Client: The target is a DUF4920 domain-containing protein from Cytophagales, possibly just one domain: MRKLFYIGISALLLTACQQKEVKNEQAVVAEEAVYESFGATISDDQAAPVAELIAMPGDSAYTKVRGTIVEVCQAKGCWMKLDLGNNETMRVTFKDYGFFVPKDAKGREVVIEGVALKSLTPVEELQHYAKDAGKTAEEIAAIIEPVQELSFEAVGVLMR

The starting minibinder is: QNYLSPEEQKEFKYYYEKVKKDKEMRYIMREFGKKIKRAKKRGNAKLVRELLRKLLAVYKHFAQ

Here is the predicted structure of the unmutated complex.
């Protein structure tokens, strides 16, 4: 009777301990995916979804966001665009152009830290850009409202 | 006013000529130009030199 009783208790305790630790270690490893780093060293702690910048108060903020790359500059990787949802994007440049990102980074996830900026492009400037792009007189005349743009100057980038 | 040494000026001209036709480099030069103009208006010669040296480093990167 004593042998069977001790075996049953010991097996139950070991099974519970192994199951809990294995699940926690797997979850921790899965959440600590390796990043490639560019620019200043940053962490992914408390990065907000990039789309939250659409509603940011004021014209600028120092912040940390996460998002998905939808386009990269094919010359030298000197800018990228992040998905904001609803077919909208945010242009990201890098502090003093001191670092760039790989040209093949489309589709990767990033964490960026730096300055978010809301800017307003006036009608006259939009019409100038349209004329330089070869738009017709009708297309240029249809530009009647300024465009607010969201951009970001990153001091650091984590990419995976 | 000459913010860079004669050797730095020669290096600046050399790399500028290599990269001046790149449209992304033209955009970058315009952004640096705004910052440099502002620093000159403030009489901040140290910042002007710093910005010119950073721009030279970007030129070198584009020329690779």
């Amino acid at each position: 009777m004593r042998k069977l009783f001790y075996i049953g208790i010991s097996a139950l305790l070991l099974t519970a301990c192994q199951q809990k630790e294995v699940k926690n270690e797997q979850a921790v490893v899965a959440e600590e995916a390796v990043y490639e780093s560019f620019g200043a060293t940053i962490s992914d702690d408390q990065a907000a979804p990039v789309a939250e910048l659409i509603a940011m108060p004021g014209d600028s903020a120092y912040t940390k966001v996460r998002g998905t790359i939808v386009e990269v500059c094919q010359a030298k990787g000197c800018w990228m665009k992040l998905d904001l949802g609803n077919n909208e994007t945010m242009r990201v440049t890098f502090k003093d152009y001191g670092f760039f990102v790989p040209k093949d980074a489309k589709g990767r996830e990033v964490v960026i830290e730096g300055v978010a900026l809301k800017s307003l492009t006036p009608v006259e400037e939009l019409q100038h850009y349209a004329k330089d792009a070869g738009k017709t007189a009708e297309e240029i005349a249809a530009i009647i409202e300024p465009v607010q743009e969201l951009s970001f100057e990153a001091v650091g980038v984590l990419m995976r | 006013q000459n913010y860079l040494s004669p050797e730095e000026q020669k290096e600046f001209k050399y790399y500028y000529e290599k990269v001046k036709k790149d449209k992304e480099m033209r955009y970058i030069m315009r952004e640096f130009g705004k910052k440099i103009k502002r620093a000159k208006k403030r009489g901040n010669a140290k910042l002007v030199r710093e910005l010119l040296r950073k721009l030279l480093a970007v030129y070198k990167h584009f020329a690779q």

Where do they meet?

Consultant: The binder's second and third helices face target loops bearing Cys73, Lys76, Cys78, Trp79, Asp96, Tyr97 and Phe100, with strand residue Glu153 nearby. All structures and binding effects here are computed predictions, not measurements.

Client: Binder Glu24 rests against target Cys73 and Cys78 and hydrogen-bonds to Trp79, while binder His61 touches Phe100. What does E24M/H61W do to predicted affinity?

Consultant: Lowers it sharply, leaving no reliable bound arrangement. Methionine gives up the hydrogen-bonding carboxylate and tryptophan adds bulk; either could be responsible.

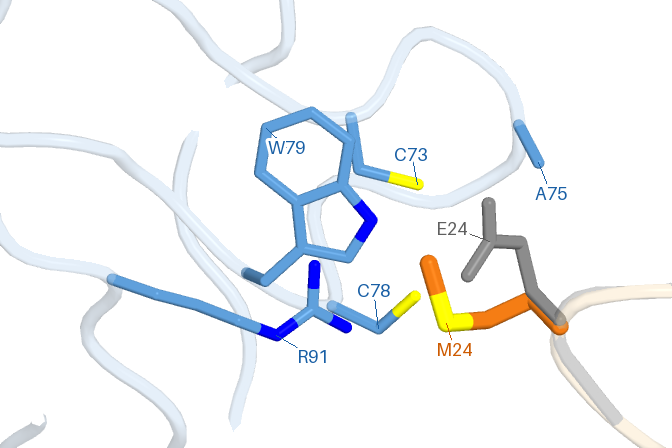
E24M overlaid on the earlier pose near target Cys78 and Trp79, with the old side chain gray, the new one orange and target residues blue. Dashes in these pictures mark polar contacts in a single prediction; the discussion ignores those that don't recur across predictions.

Client: Binder Phe32 lies against target Asp96, and binder Val58 against Tyr97. Is predicted binding worse or better with F32P/V58I?

Consultant: Much worse, with no dependable pose. Proline may disrupt the second helix, though isoleucine's part cannot be separated.

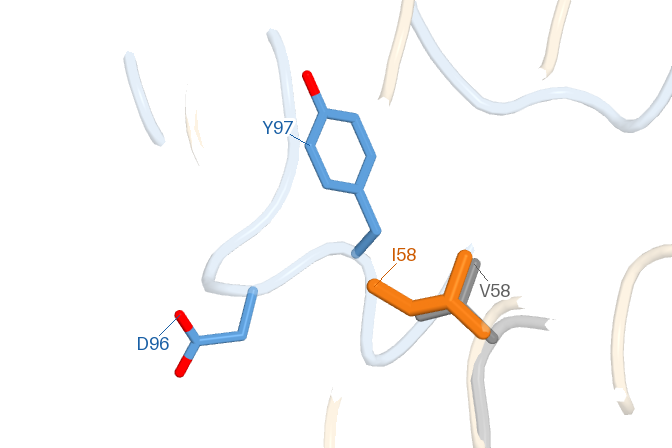
V58I overlaid on the earlier pose, beside target Asp96 and Tyr97.

Client: E24D/F32M/V58N replaces binder residues touching the target's cysteines and Trp79, Asp96, and Tyr97, respectively. Should it keep, gain or lose binding?

Consultant: It is likely to gain, and becomes the current lead. Binder Asp24 retains the Cys78 contact and Trp79 hydrogen bond, Met32 reaches both Asp96 and Tyr97, and Asn58 hydrogen-bonds to Tyr97's backbone. Binder Leu51 also meets Asp96, and His61 meets Lys76. The helices may sit more snugly, but no single mutation can take the credit.

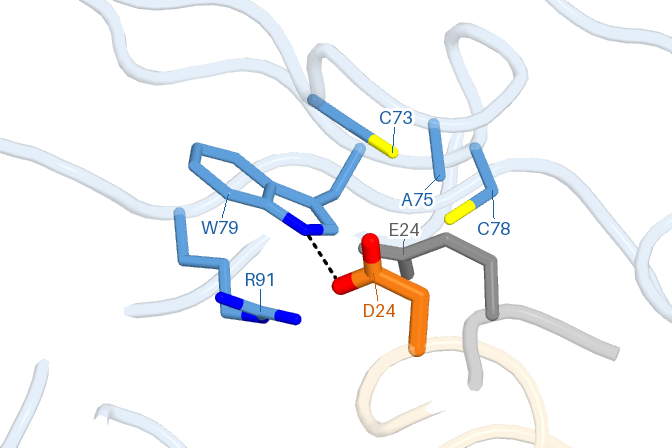
E24D beside target Cys73, Cys78 and Trp79.

Client: Binder Arg26 forms a salt bridge with target Asp132, Glu31 grazes Tyr97, and Phe62 nestles against Lys76, Cys78 and Phe100. Does R26Q/E31N/F62Y push predicted affinity up or down?

Consultant: Far down, and the docking becomes uncertain. Losing the salt bridge could hurt, as could adding a hydroxyl to a largely nonpolar contact.

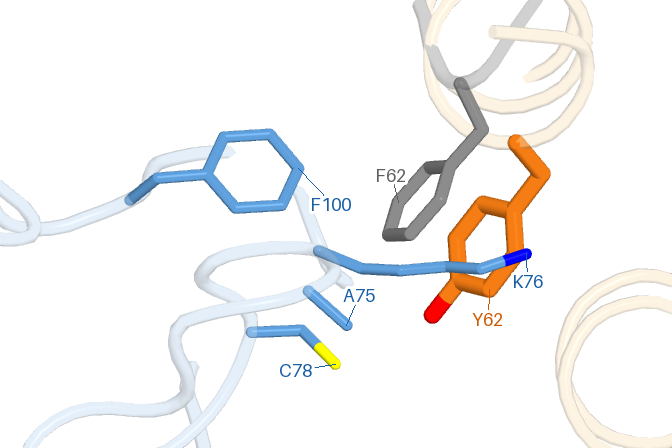
F62Y among target Lys76, Cys78 and Phe100.

Client: Binder Glu31 and Gln64 only brush target Tyr97 and Lys76, respectively, while Lys35 pairs with Asp96 and Glu153. Does E31K/K35P/Q64K make a weaker binder?

Consultant: Yes, much weaker by prediction, with no trustworthy pose. Proline removes a charge serving both acids and may bend the helix, although the added lysines could contribute.

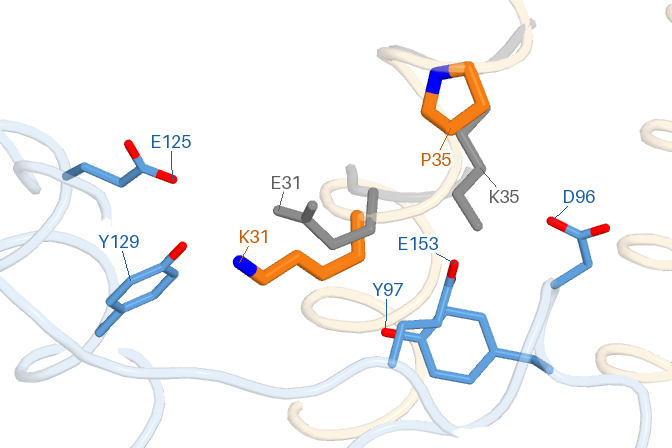
K35P/E31K overlaid on the earlier pose, near target Asp96, Tyr97 and Glu153.

Client: Neither binder Lys21 nor Leu47 touches the target consistently. Does the K21D/L47R variant hold on more tightly?

Consultant: Seemingly yes, by a large predicted margin, making it the current lead. Binder Arg47 forms a salt bridge with target Asp96, while Asp21 makes no lasting contact. The new charge pair is the likeliest explanation, despite binder Glu50 now lying near Asp96, but the mutations are not tested separately.

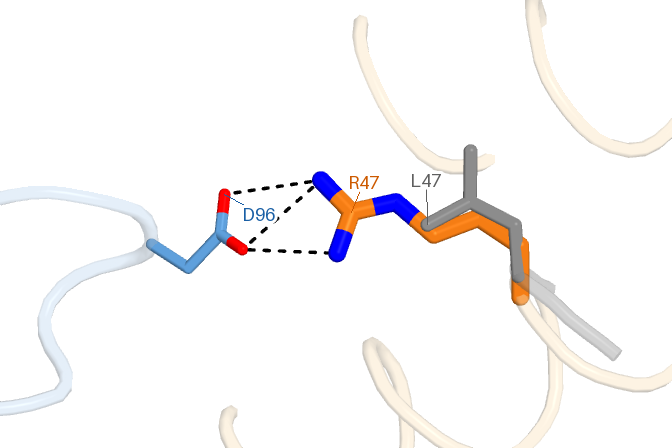
L47R beside target Asp96.

Client: Binder Phe62 touches target Lys76, Cys78 and Phe100, and Gln64 skims Lys76. Tell me what F62Y/Q64S does to predicted affinity.

Consultant: Lowers it greatly. Binder Ser64 makes a backbone hydrogen bond with Lys76, but Tyr62 loses Phe100, and Arg47 approaches the target's like-charged Lys95. Both variants containing Tyr62 fare badly, suggesting that this patch prefers an unsubstituted ring.

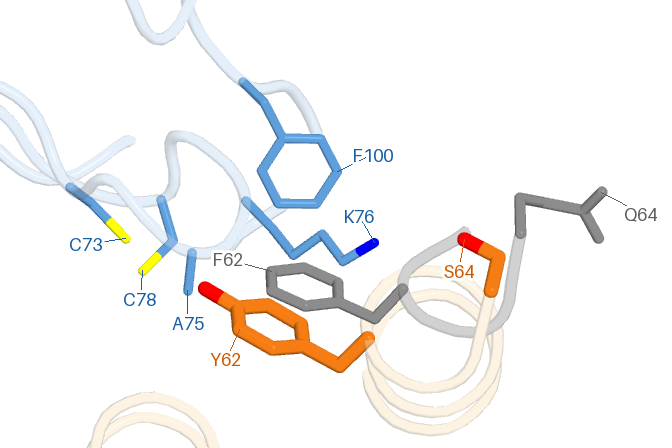
F62Y/Q64S near target Lys76, Cys78 and Phe100.

Client: Binder Lys10 has no regular partner, Tyr27 leans on target Arg91, and Asn58 bonds to Tyr97's backbone. Is modelled binding worse or better with K10R/Y27R/N58H?

Consultant: Far worse. Binder Arg10 stays unengaged, and Arg27 pairs with target Glu149 while adjoining the positive Arg91. His58 touches Tyr97 and Phe100 without the backbone bond. Binder Asp24 loses its cysteine contacts and Phe62 loses Phe100, so the larger histidine may be displacing the helices.

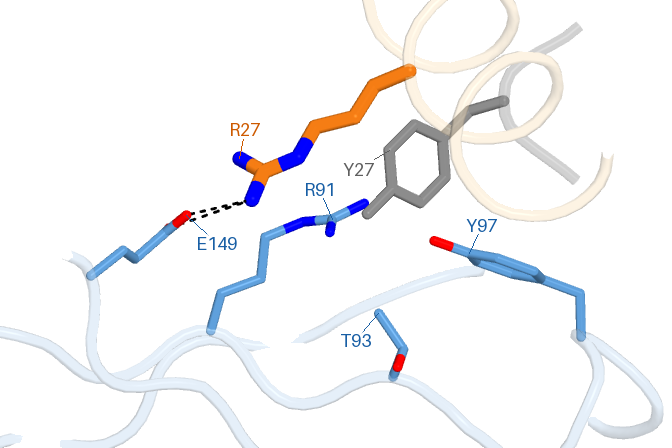
Y27R near target Arg91, Tyr97 and Glu149.

Client: Binder Lys35 bridges target Asp96 and Glu153, and Leu51 sits against Asp96. Is K35A/L51R expected to keep, gain or lose binding?

Consultant: Likely to lose heavily, with no convincing complex. Alanine cannot pair with either acid, and arginine may crowd an Asp96 already flanked by the binder's Arg47 and Lys54.

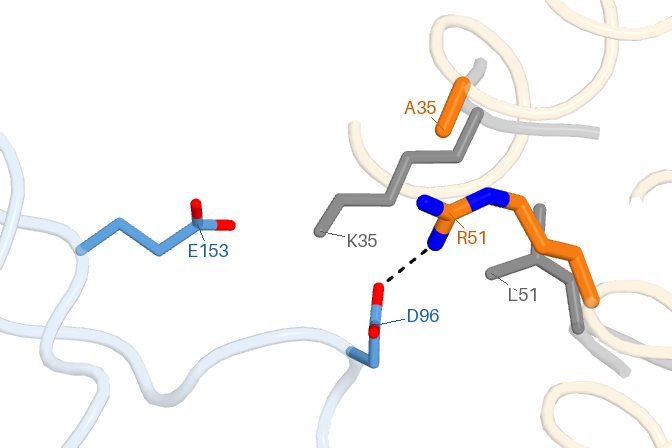
L51R/K35A beside target Asp96 and Glu153.

Client: Binder Asp24 touches both target cysteines and bonds to Trp79, while Lys35 has its acidic partners. Which way does D24Y/K35H push predicted affinity?

Consultant: Steeply down; no clear binding mode emerges. Tyrosine may be too large beside the cysteines, and histidine, shorter and mostly neutral, is probably a poor substitute for lysine.

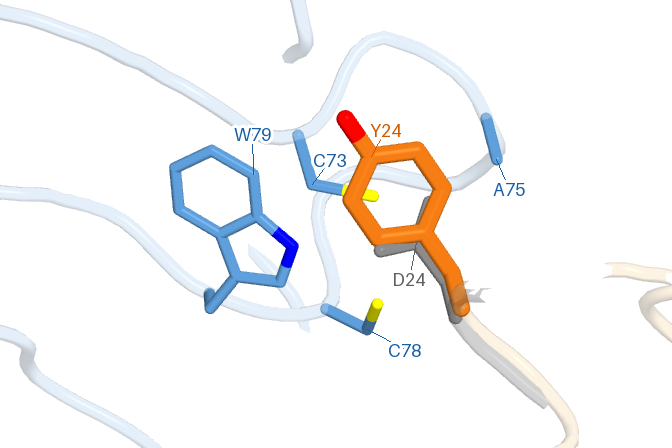
D24Y overlaid on the earlier pose, near target Cys73, Cys78 and Trp79.

Client: Binder Asn58 bonds to target Tyr97, and His61 touches Lys76 and Phe100, with a backbone hydrogen bond to Lys76. Does N58K/H61F weaken binding?

Consultant: Yes, severely in the predictions, which give no settled pose. Lysine may not reproduce asparagine's short-range bond, and phenylalanine may fit poorly beside Lys76.

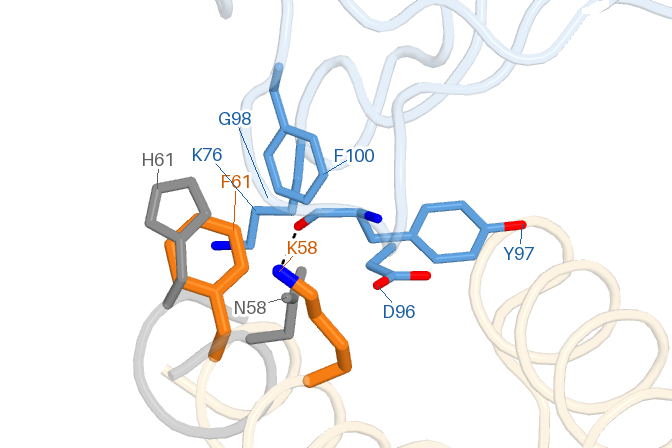
H61F/N58K near target Lys76, Tyr97 and Phe100.

Client: Binder Tyr27 rests on target Arg91, and Glu31 now on Tyr97. Does Y27R/E31D grip more tightly?

Consultant: Seemingly yes; a clear predicted gain makes it the current lead. Binder Arg27 lies against Arg91 despite their like charges, as arginines can, and the shorter Asp31 adds a hydrogen bond to Tyr97, plausibly helping. Y27R also appears in the earlier losing trial with K10R/N58H, so its companions evidently matter.

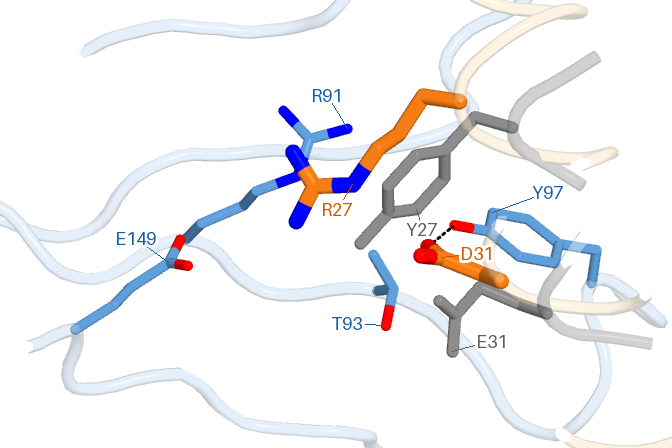
Y27R/E31D near target Arg91, Tyr97 and Glu149.

Client: Binder Arg27 contacts target Arg91, Met32 spans Asp96 and Tyr97, and His61 meets Lys76 and Phe100. What does R27H/M32Y/H61S do to expected affinity?

Consultant: Lowers it drastically, and the binder's placement becomes unreliable. Tyrosine may lack methionine's adaptable fit, while the other replacements shorten contacting side chains. The cause remains unresolved.

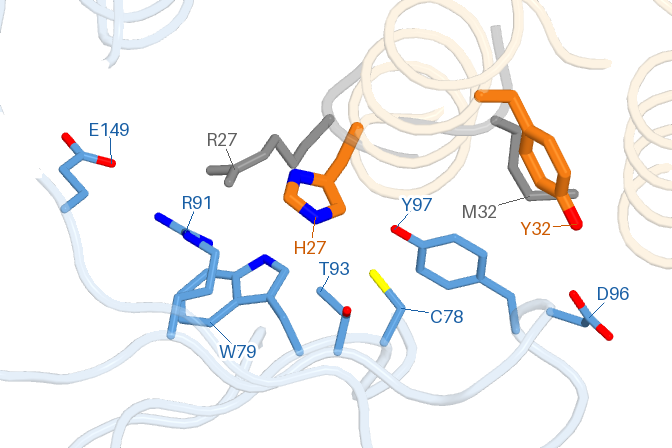
R27H/M32Y near target Arg91, Asp96 and Tyr97.

Client: Binder Arg30 lies against target Tyr129, and His61 against Lys76 and Phe100. Is predicted binding worse or better with R30I/H61E?

Consultant: Neither; about unchanged, so the current lead stays. Binder Ile30 loses Tyr129, Arg27 loses Arg91, and Glu61 leaves Phe100 but keeps its Lys76 contact and backbone bond. Those lost contacts may be dispensable, or glutamate's attraction to lysine may compensate.

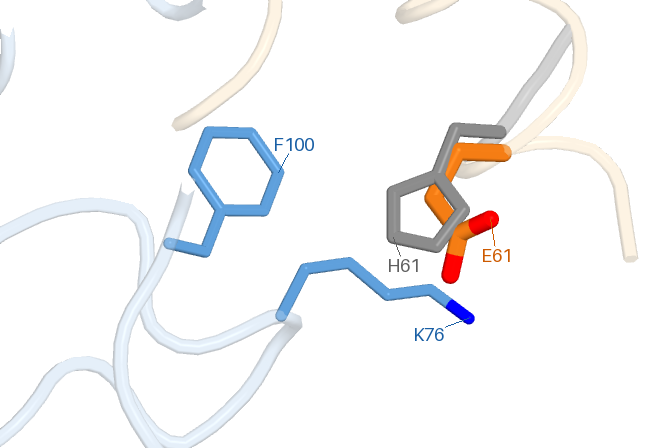
H61E beside target Lys76 and Phe100.

Client: Binder Asp24 touches target Cys78 and bonds to Trp79, while Leu51 rests on Asp96. Should D24E/L51Q keep, gain or lose binding?

Consultant: It is likely to lose a great deal. Binder Glu24 keeps the bond and adds packing against Cys73, Ala75 and Trp79, and Gln51 hydrogen-bonds to Asp96. However, binder Met32 loses Asp96 and Arg27 loses Arg91. The fit may shift unfavorably, but the contacts do not readily explain so large a drop.

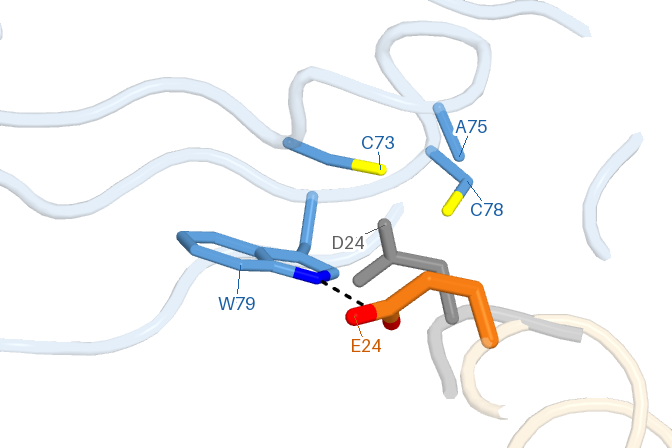
D24E beside target Cys73, Ala75, Cys78 and Trp79.

Client: Binder Ile28 fits against target Cys78 and Tyr97, and Leu51 against Asp96. Does I28H/L51Y send predicted affinity up or down?

Consultant: Far down, without a credible pose. Both mutations replace aliphatic side chains with more polar rings, which probably fit these spaces poorly.

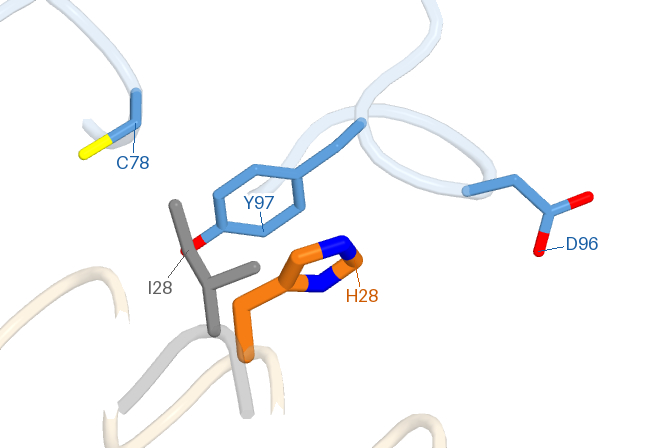
I28H near target Cys78, Asp96 and Tyr97.

Client: Which design is best overall?

Consultant: The one carrying E24D/F32M/V58N, K21D/L47R and Y27R/E31D. It has a confidently modelled interface and is predicted to bind far better than the start: QNYLSPEEQKEFKYYYEKVKDDKDMRRIMRDMGKKIKRAKKRGNAKRVRELLRKLLANYKHFAQ

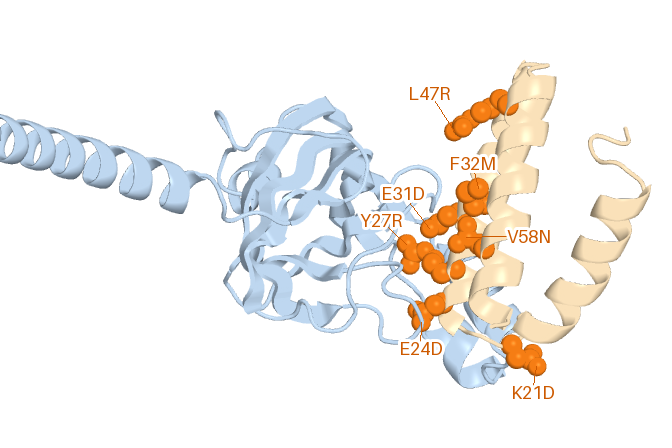
The final complex, with the target pale blue, the binder pale orange and side chains differing from the start as orange spheres.

Client: What does this target want from a binder?

Consultant: The predictions favor positive side chains around target Asp96: binder Lys35, which also reaches Glu153, plus Arg47 and Lys54. They favor short polar groups for hydrogen bonds, with binder Asp24 meeting Trp79, and Asp31 and Asn58 meeting Tyr97. Nonpolar packing comes from binder Ile28, Met32, Leu51 and Phe62, against the loops bearing Cys78, Asp96, Tyr97 and Phe100. Binder positions 30 and 61 tolerate at least one joint substitution.

The predictions disfavor helix prolines, losing binder Lys35 or Leu51, tyrosine at 62, and larger residues at 24 or 58. Every trial combines mutations, so these individual preferences remain inferences.